# Mutating an antibody Fv against YciH

The target is YciH, a stress response translation initiation inhibitor from Gammaproteobacteria.

Target sequence: MVRLHRETKGRGGKAVTLIRGLPLQGDELKSLAKALKQKCGVGGAVKDDAVEIQGDQRELLKAELEKRGFTVKIAGG

Starting Fv: VH: EVQLVQSGAEVKKPGASVKVSCKASGYTFTKSYIYWVRQAPGQGLEWIGEIYPSKGVTNFNEKFKSRATLTVDTSTSTAYLELSSLRSEDTAVYYCARASRFAYWGQGTLVTVSS VL: DIQMTQSPSSLSASVGDRVTITCKASQNVGIFLAWFQQKPGKAPKGLIYSTSKLQSGVPSRFSGSGSGTDFTLTISSLQPEDFATYYCQQLSVNPYTFGQGTKVEIK

Predicted structure:
Amino acid sequence: MVRLHRETKGRGGKAVTLIRGLPLQGDELKSLAKALKQKCGVGGAVKDDAVEIQGDQRELLKAELEKRGFTVKIAGG
Amino acid sequence: EVQLVQSGAEVKKPGASVKVSCKASGYTFTKSYIYWVRQAPGQGLEWIGEIYPSKGVTNFNEKFKSRATLTVDTSTSTAYLELSSLRSEDTAVYYCARASRFAYWGQGTLVTVSS
Amino acid sequence: DIQMTQSPSSLSASVGDRVTITCKASQNVGIFLAWFQQKPGKAPKGLIYSTSKLQSGVPSRFSGSGSGTDFTLTISSLQPEDFATYYCQQLSVNPYTFGQGTKVEIK
């Protein structure tokens, strides 16, 4: 199950969206992260098998990941 | 149950435009992409493009980008494909599909382009 | 564009046969591969998503395997309702291309 979290990062309170539970590693994870950043038009990073996307992108990312075949839950509120 | 119901068959002349509708039910329309795919007679499947209804975000196969327009009406849960500057090779069955891990397809709309 | 090549283009088989269809991608598509069944005059029906996961309502005789560039759809014991054309589709990179199809016919 893939989980999407909205988090406020550091000083300034800018949101990020964390994608956890992707069954991907290495180059496959990096390739997906690149595609998701491009789709959202923002920056991001891969950290410890999680993907970080700038901003609150939870709804768009859920739809994008579901069309790729993942079961996705928006965690937290 | 998820259903996608498309508009009826159309006959068009070269140079004209066609607009195919796709009415969705049985799921939250605004939270899934809608794909459009076509199939010429006796041929395989060709992906045209997609739309994410809540934001109107579109992505197109480059082959169709200059002639295809995708829109939605969220109040009626309906997606639309408009294809302009029609040619005989655009004769095909046009399908909409809900792009989720469970793929659900409309019944198809035959568009015939003939002089 | 990523080209998806299915093999064979057609096959003849009997009820009860094990049927294997392959799909080869011109580039790595990871696990983002789906399989569809289409009967004449009907819309495609989803069978497999994410390479190996069955869509709801699909019989367990259907299975998928592979990763990267090489993928397989298997029907373990062909039934009369399985005579159809099968398509793979990659969902990694726009445009989300389909294979050319494999027609499974009754022998």

The site is mostly helical, centering on the Glu59–Arg68 stretch and extending to Glu28–Cys40 and nearby loops. Fv residues carry VH or VL, numbered sequentially along each chain; unprefixed residues are the target's. All structures and binding effects are computed, not measured, and may be mistaken.

## 1. VH p.Tyr33Lys, VL p.Leu91Lys

VH Tyr33 lies against Leu60, Ala63 and Lys67 and hydrogen-bonds to Glu64; VL Leu91 grazes Lys67 and Arg68. If we introduce both lysines, we see much looser predicted binding. No reliable pose emerges, perhaps because both charges approach an already positive patch.

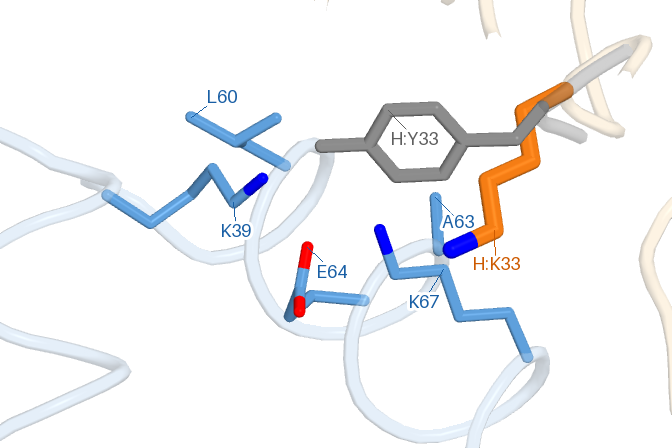
VH p.Tyr33Lys, overlaid on the earlier pose near Leu60, Glu64 and Lys67, with the old side chain gray, the new orange and target residues blue. In every panel, a dashed line is a polar contact in that particular model; the discussion ignores those that don't recur across predictions.

## 2. VH p.Tyr33Leu

The same tyrosine, Glu64's partner, changes alone. Should leucine be adopted, the target is predicted to be held more tightly. VH Leu33 contacts Ala63 and Lys67, suggesting that compact nonpolar packing matters more than the lost hydrogen bond. This becomes the working design.

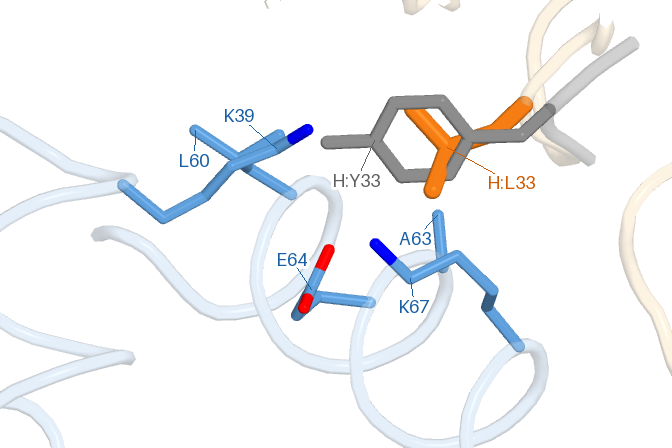
VH p.Tyr33Leu beside Ala63, Glu64 and Lys67.

## 3. VH p.Ser32Gly, VH p.Phe102Leu

VH Ser32 brushes Ala63, and VH Phe102 rests on Lys67. Should these mutations be made, modelled recognition deteriorates sharply. Neither replacement keeps a stable target contact. Uncovering Lys67's hydrocarbon stem may be costly, though glycine could also loosen CDR-H1.

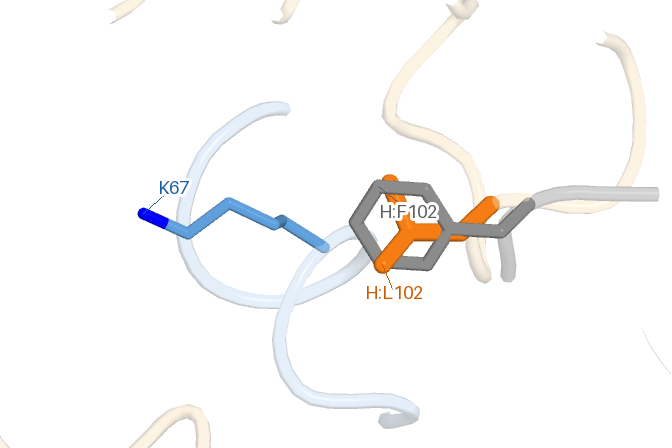
VH p.Phe102Leu beside Lys67.

## 4. VH p.Ser32Arg, VH p.Tyr35Asp

VH Ser32 is marginal to the interface, while VH Tyr35 leans on Lys67. The pair is evaluated for predicted binding, and the call is unfavorable. VH Arg32 forms a salt bridge with Glu66 but nears Lys62; VH Asp35 pairs with Lys67. The bridges apparently fail to offset that repulsion and the lost aromatic packing.

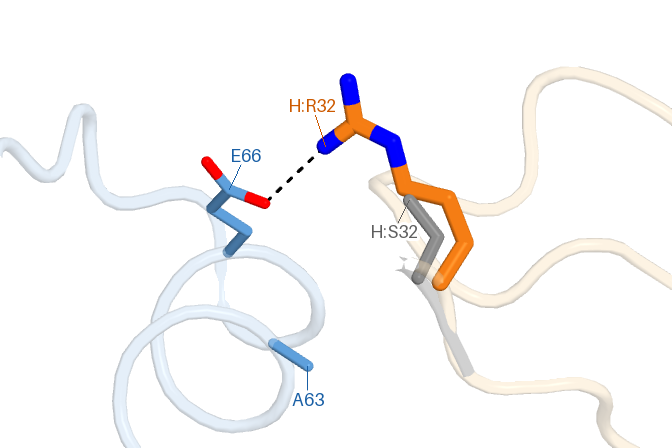
VH p.Ser32Arg near Ala63 and Glu66.

## 5. VH p.Lys31Val, VL p.Leu91Glu

VH Lys31 skims Glu59, Ala63 and Glu66; VL Leu91 skims Lys67 and Arg68. With both introduced, we see far looser computed binding. VH Val31 only grazes Ala63. VL Glu91 makes a backbone hydrogen bond to Arg68 but no salt bridge, and VH Leu33 and VH Phe102 come off Lys67. An unpaired charge may disturb this packing.

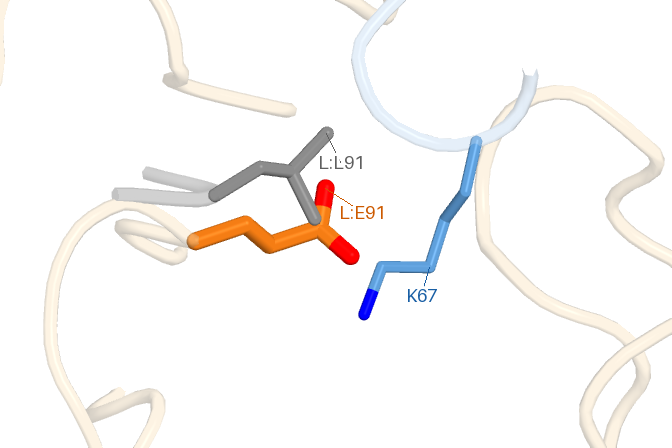
VL p.Leu91Glu near Lys67.

## 6. VH p.Leu33Phe, VL p.Ser92Glu

VH Leu33 contacts Ala63 and Lys67; the VL Ser92 backbone hydrogen-bonds to Arg68. Should both be adopted, the target is expected to be held more weakly. VH Phe33 additionally reaches Leu60 and Glu64, while VL Glu92 adds a Ser31 hydrogen bond and an Arg68 salt bridge. These gains leave the decline unexplained.

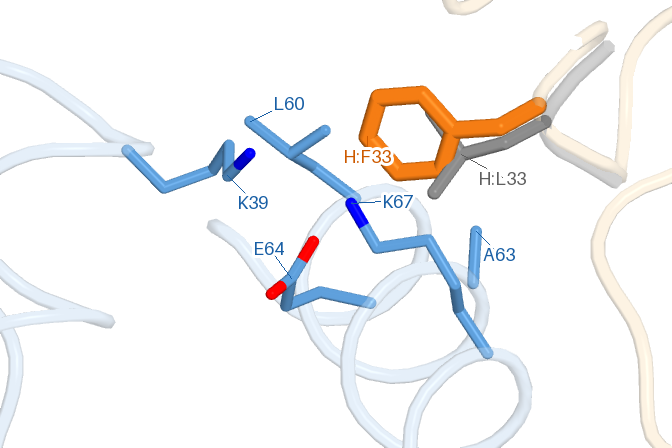
VH p.Leu33Phe among Leu60, Ala63, Glu64 and Lys67.

## 7. VH p.Glu50Gly, VL p.Phe32Tyr

VH Glu50 bridges Lys39 and Lys67, despite lying near Glu64. VL Phe32 nestles among Leu24, Leu32, Arg68 and Phe70. Should these changes be made, predicted recognition deteriorates severely. The complex has no dependable pose; losing the salt bridges or pushing a hydroxyl into a largely nonpolar patch could be responsible.

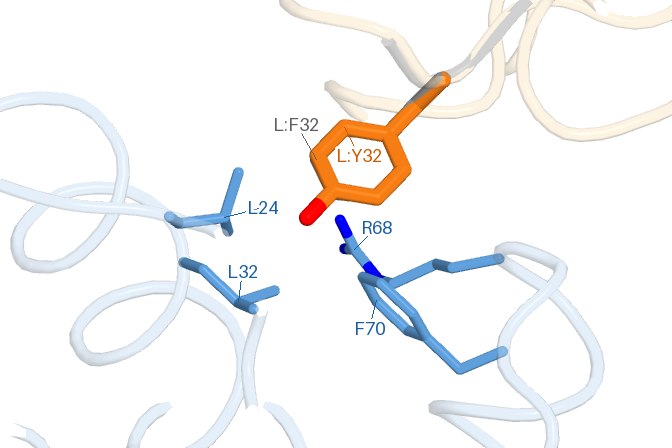
VL p.Phe32Tyr, overlaid on the earlier pose among Leu24, Leu32, Arg68 and Phe70.

## 8. VH p.Tyr52Trp, VL p.Phe32Trp

VH Tyr52 covers Glu59, Leu60 and Ala63 and hydrogen-bonds to the Glu59 backbone; VL Phe32 occupies the Leu24–Phe70 patch. Evaluated for modelled binding, the pair is strongly unfavorable. The pose is again uncertain, and either indole may be too bulky.

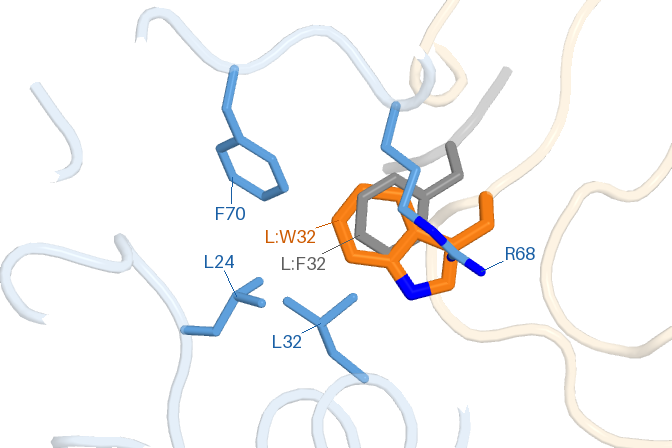
VL p.Phe32Trp with Leu24, Leu32, Arg68 and Phe70.

## 9. VH p.Ser100Gly, VL p.Tyr96Asp

VH Ser100 scarcely meets Glu66; VL Tyr96 packs against and hydrogen-bonds to Lys67. If we introduce both, we see tighter predicted binding. VH Gly100 stays peripheral, while VL Asp96 forms a salt bridge with Lys67. Charge pairing is a plausible cause, although glycine's share is unknown. Both enter the working design.

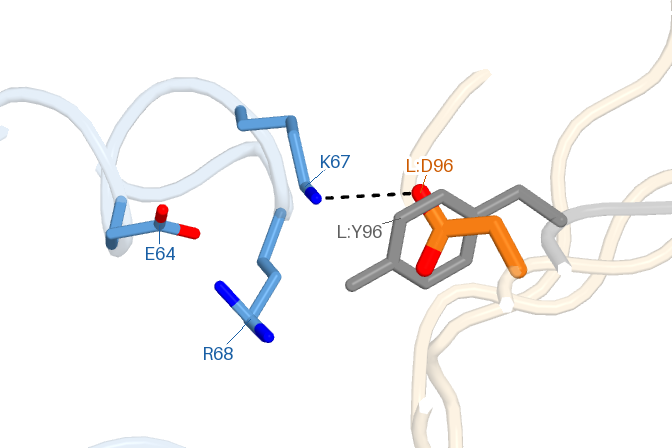
VL p.Tyr96Asp near Glu64, Lys67 and Arg68.

## 10. VH p.Leu33Lys, VL p.Leu91Glu

VH Leu33 now touches Ala63, Glu64 and Lys67; VL Leu91 lies against Lys67 and Arg68, its backbone bonding to the latter. Should these charges be adopted, the modelled hold is much weaker. No credible pose results, consistent with one or both positions needing uncharged side chains.

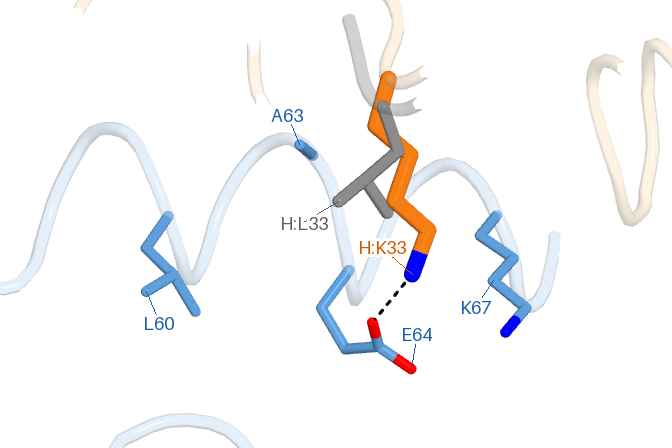
VH p.Leu33Lys with Ala63, Glu64 and Lys67.

## 11. VH p.Ser54Lys, VL p.Ile31Phe

VH Ser54 hydrogen-bonds to Glu59; VL Ile31 now lacks a persistent contact. Should both mutations be made, recognition is predicted to improve. VH Lys54 forms a salt bridge with Glu59, and VL Phe31 reaches Pro23, Leu24 and Phe70. Either the charge match or the added hydrophobic cover could help. Both join the working design.

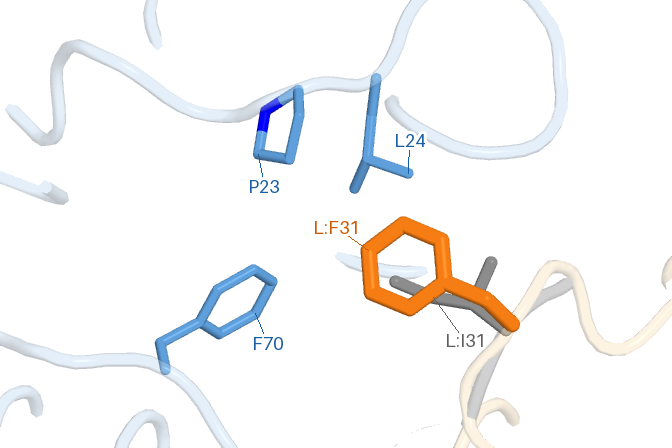
VL p.Ile31Phe beside Pro23, Leu24 and Phe70.

## 12. VH p.Glu50Leu, VL p.Phe31Tyr

VH Glu50 pairs with Lys39 and Lys67; VL Phe31 covers Pro23, Leu24 and Phe70. On computed binding, the call is strongly unfavorable. VH Leu50 merely touches Lys39, and VL Tyr31 trades the hydrophobic patch for Glu28. Both losses probably matter, even though VL Asp96 picks up Lys39.

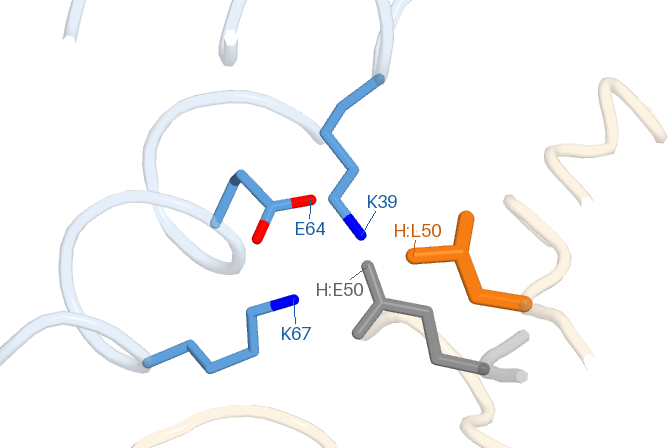
VH p.Glu50Leu near Lys39, Glu64 and Lys67.

## 13. VH p.Asn59Val

VH Asn59 contacts Lys39 and hydrogen-bonds to its backbone. If we introduce valine, we see much looser predicted binding. Packing persists but that bond disappears, as do those from VL Asn28 to Glu28 and VL Asn94 to Gln38. The amide likely helps align this flank.

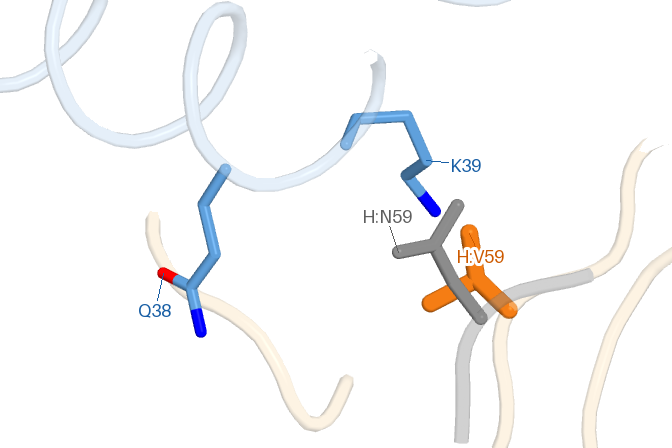
VH p.Asn59Val beside Gln38 and Lys39.

## 14. VL p.Gly30Tyr, VL p.Asn94Ser

VL Gly30 grazes Glu28; VL Asn94 hydrogen-bonds to Gln38. Should both be adopted, the target is expected to be held more weakly. VL Tyr30 meets Glu28 and Ser31, but neighboring CDR-L1 contacts with Pro23 and Leu24 lapse, and VL Ser94 loses the Gln38 bond. The ring may displace its loop, or serine may be too short.

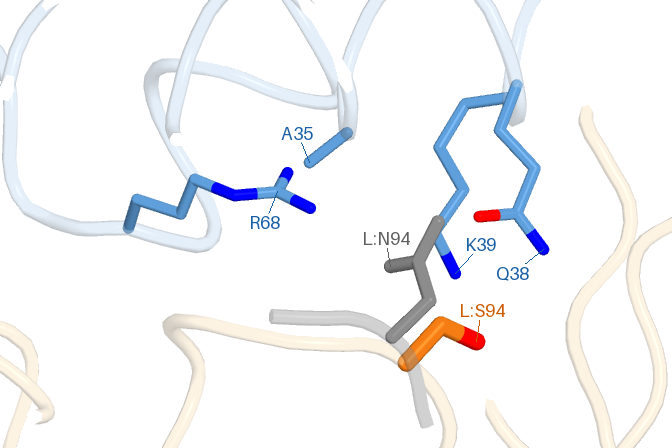
VL p.Asn94Ser near Ala35, Gln38 and Lys39.

## 15. VH p.Ala99Leu

VH Ala99 sits against Lys67. Should this mutation be made, predicted recognition continues essentially unaltered. VH Leu99 touches Lys67 while VH Phe102 lets go, apparently exchanging one contact for another. The working design keeps alanine.

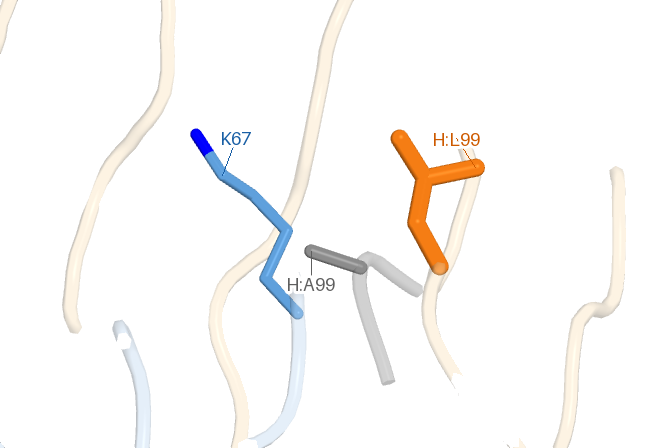
VH p.Ala99Leu beside Lys67.

## 16. VH p.Val57Lys, VL p.Ser92Leu

VH Val57 contacts Leu60; VL Ser92 now only brushes Ser31 and Ala35. Evaluated for predicted binding, the pair is favorable. VH Lys57 lies against Cys40 without a salt bridge, VL Leu92 covers Ser31 and Leu32, and VL Asn94 gains a hydrogen bond to the Ala35 backbone. Fuller helix coverage may explain the gain. Both are kept.

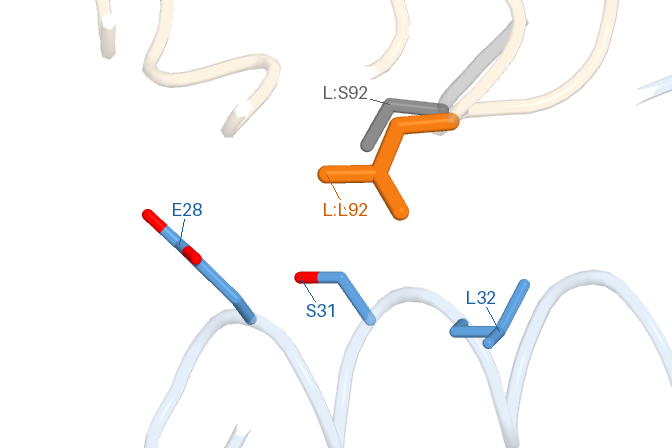
VL p.Ser92Leu near Glu28, Ser31 and Leu32.

## The resulting design

Mutant 16 is best overall, with a confidently modelled interface and far better predicted binding than the start. It carries VH p.Tyr33Leu, p.Ser54Lys, p.Val57Lys and p.Ser100Gly, plus VL p.Ile31Phe, p.Ser92Leu and p.Tyr96Asp.

Final Fv: VH: EVQLVQSGAEVKKPGASVKVSCKASGYTFTKSLIYWVRQAPGQGLEWIGEIYPKKGKTNFNEKFKSRATLTVDTSTSTAYLELSSLRSEDTAVYYCARAGRFAYWGQGTLVTVSS VL: DIQMTQSPSSLSASVGDRVTITCKASQNVGFFLAWFQQKPGKAPKGLIYSTSKLQSGVPSRFSGSGSGTDFTLTISSLQPEDFATYYCQQLLVNPDTFGQGTKVEIK

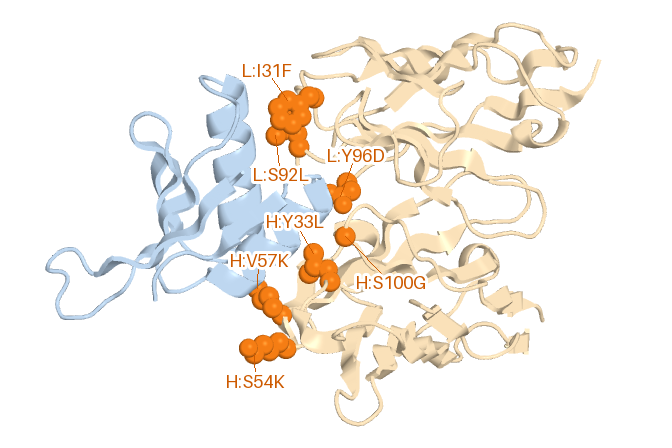
The final complex, with YciH pale blue, the Fv pale orange and side chains differing from the start as orange spheres.

## What YciH wants from a binder

The predictions favor surrounding Lys67 with acids at VH 50 and VL 96, and with packing from leucine at VH 33 and aromatics at VH 35 and 102. Glu59 suits VH Tyr52 and VH Lys54. The Pro23, Leu24, Leu32 and Phe70 patch suits phenylalanines at VL 31 and 32 and leucine at VL 92. Asparagines at VH 59 and VL 94 supply hydrogen bonds to Lys39 and Gln38.

The predictions disfavor valine at VH 59 and, less certainly because these mutations come in pairs, lysine at VH 33, charge at VL 91, removing the VH 50 acid, and larger or hydroxylated rings at VL 31, VL 32 or VH 52. New salt bridges appear unhelpful when they cost established packing.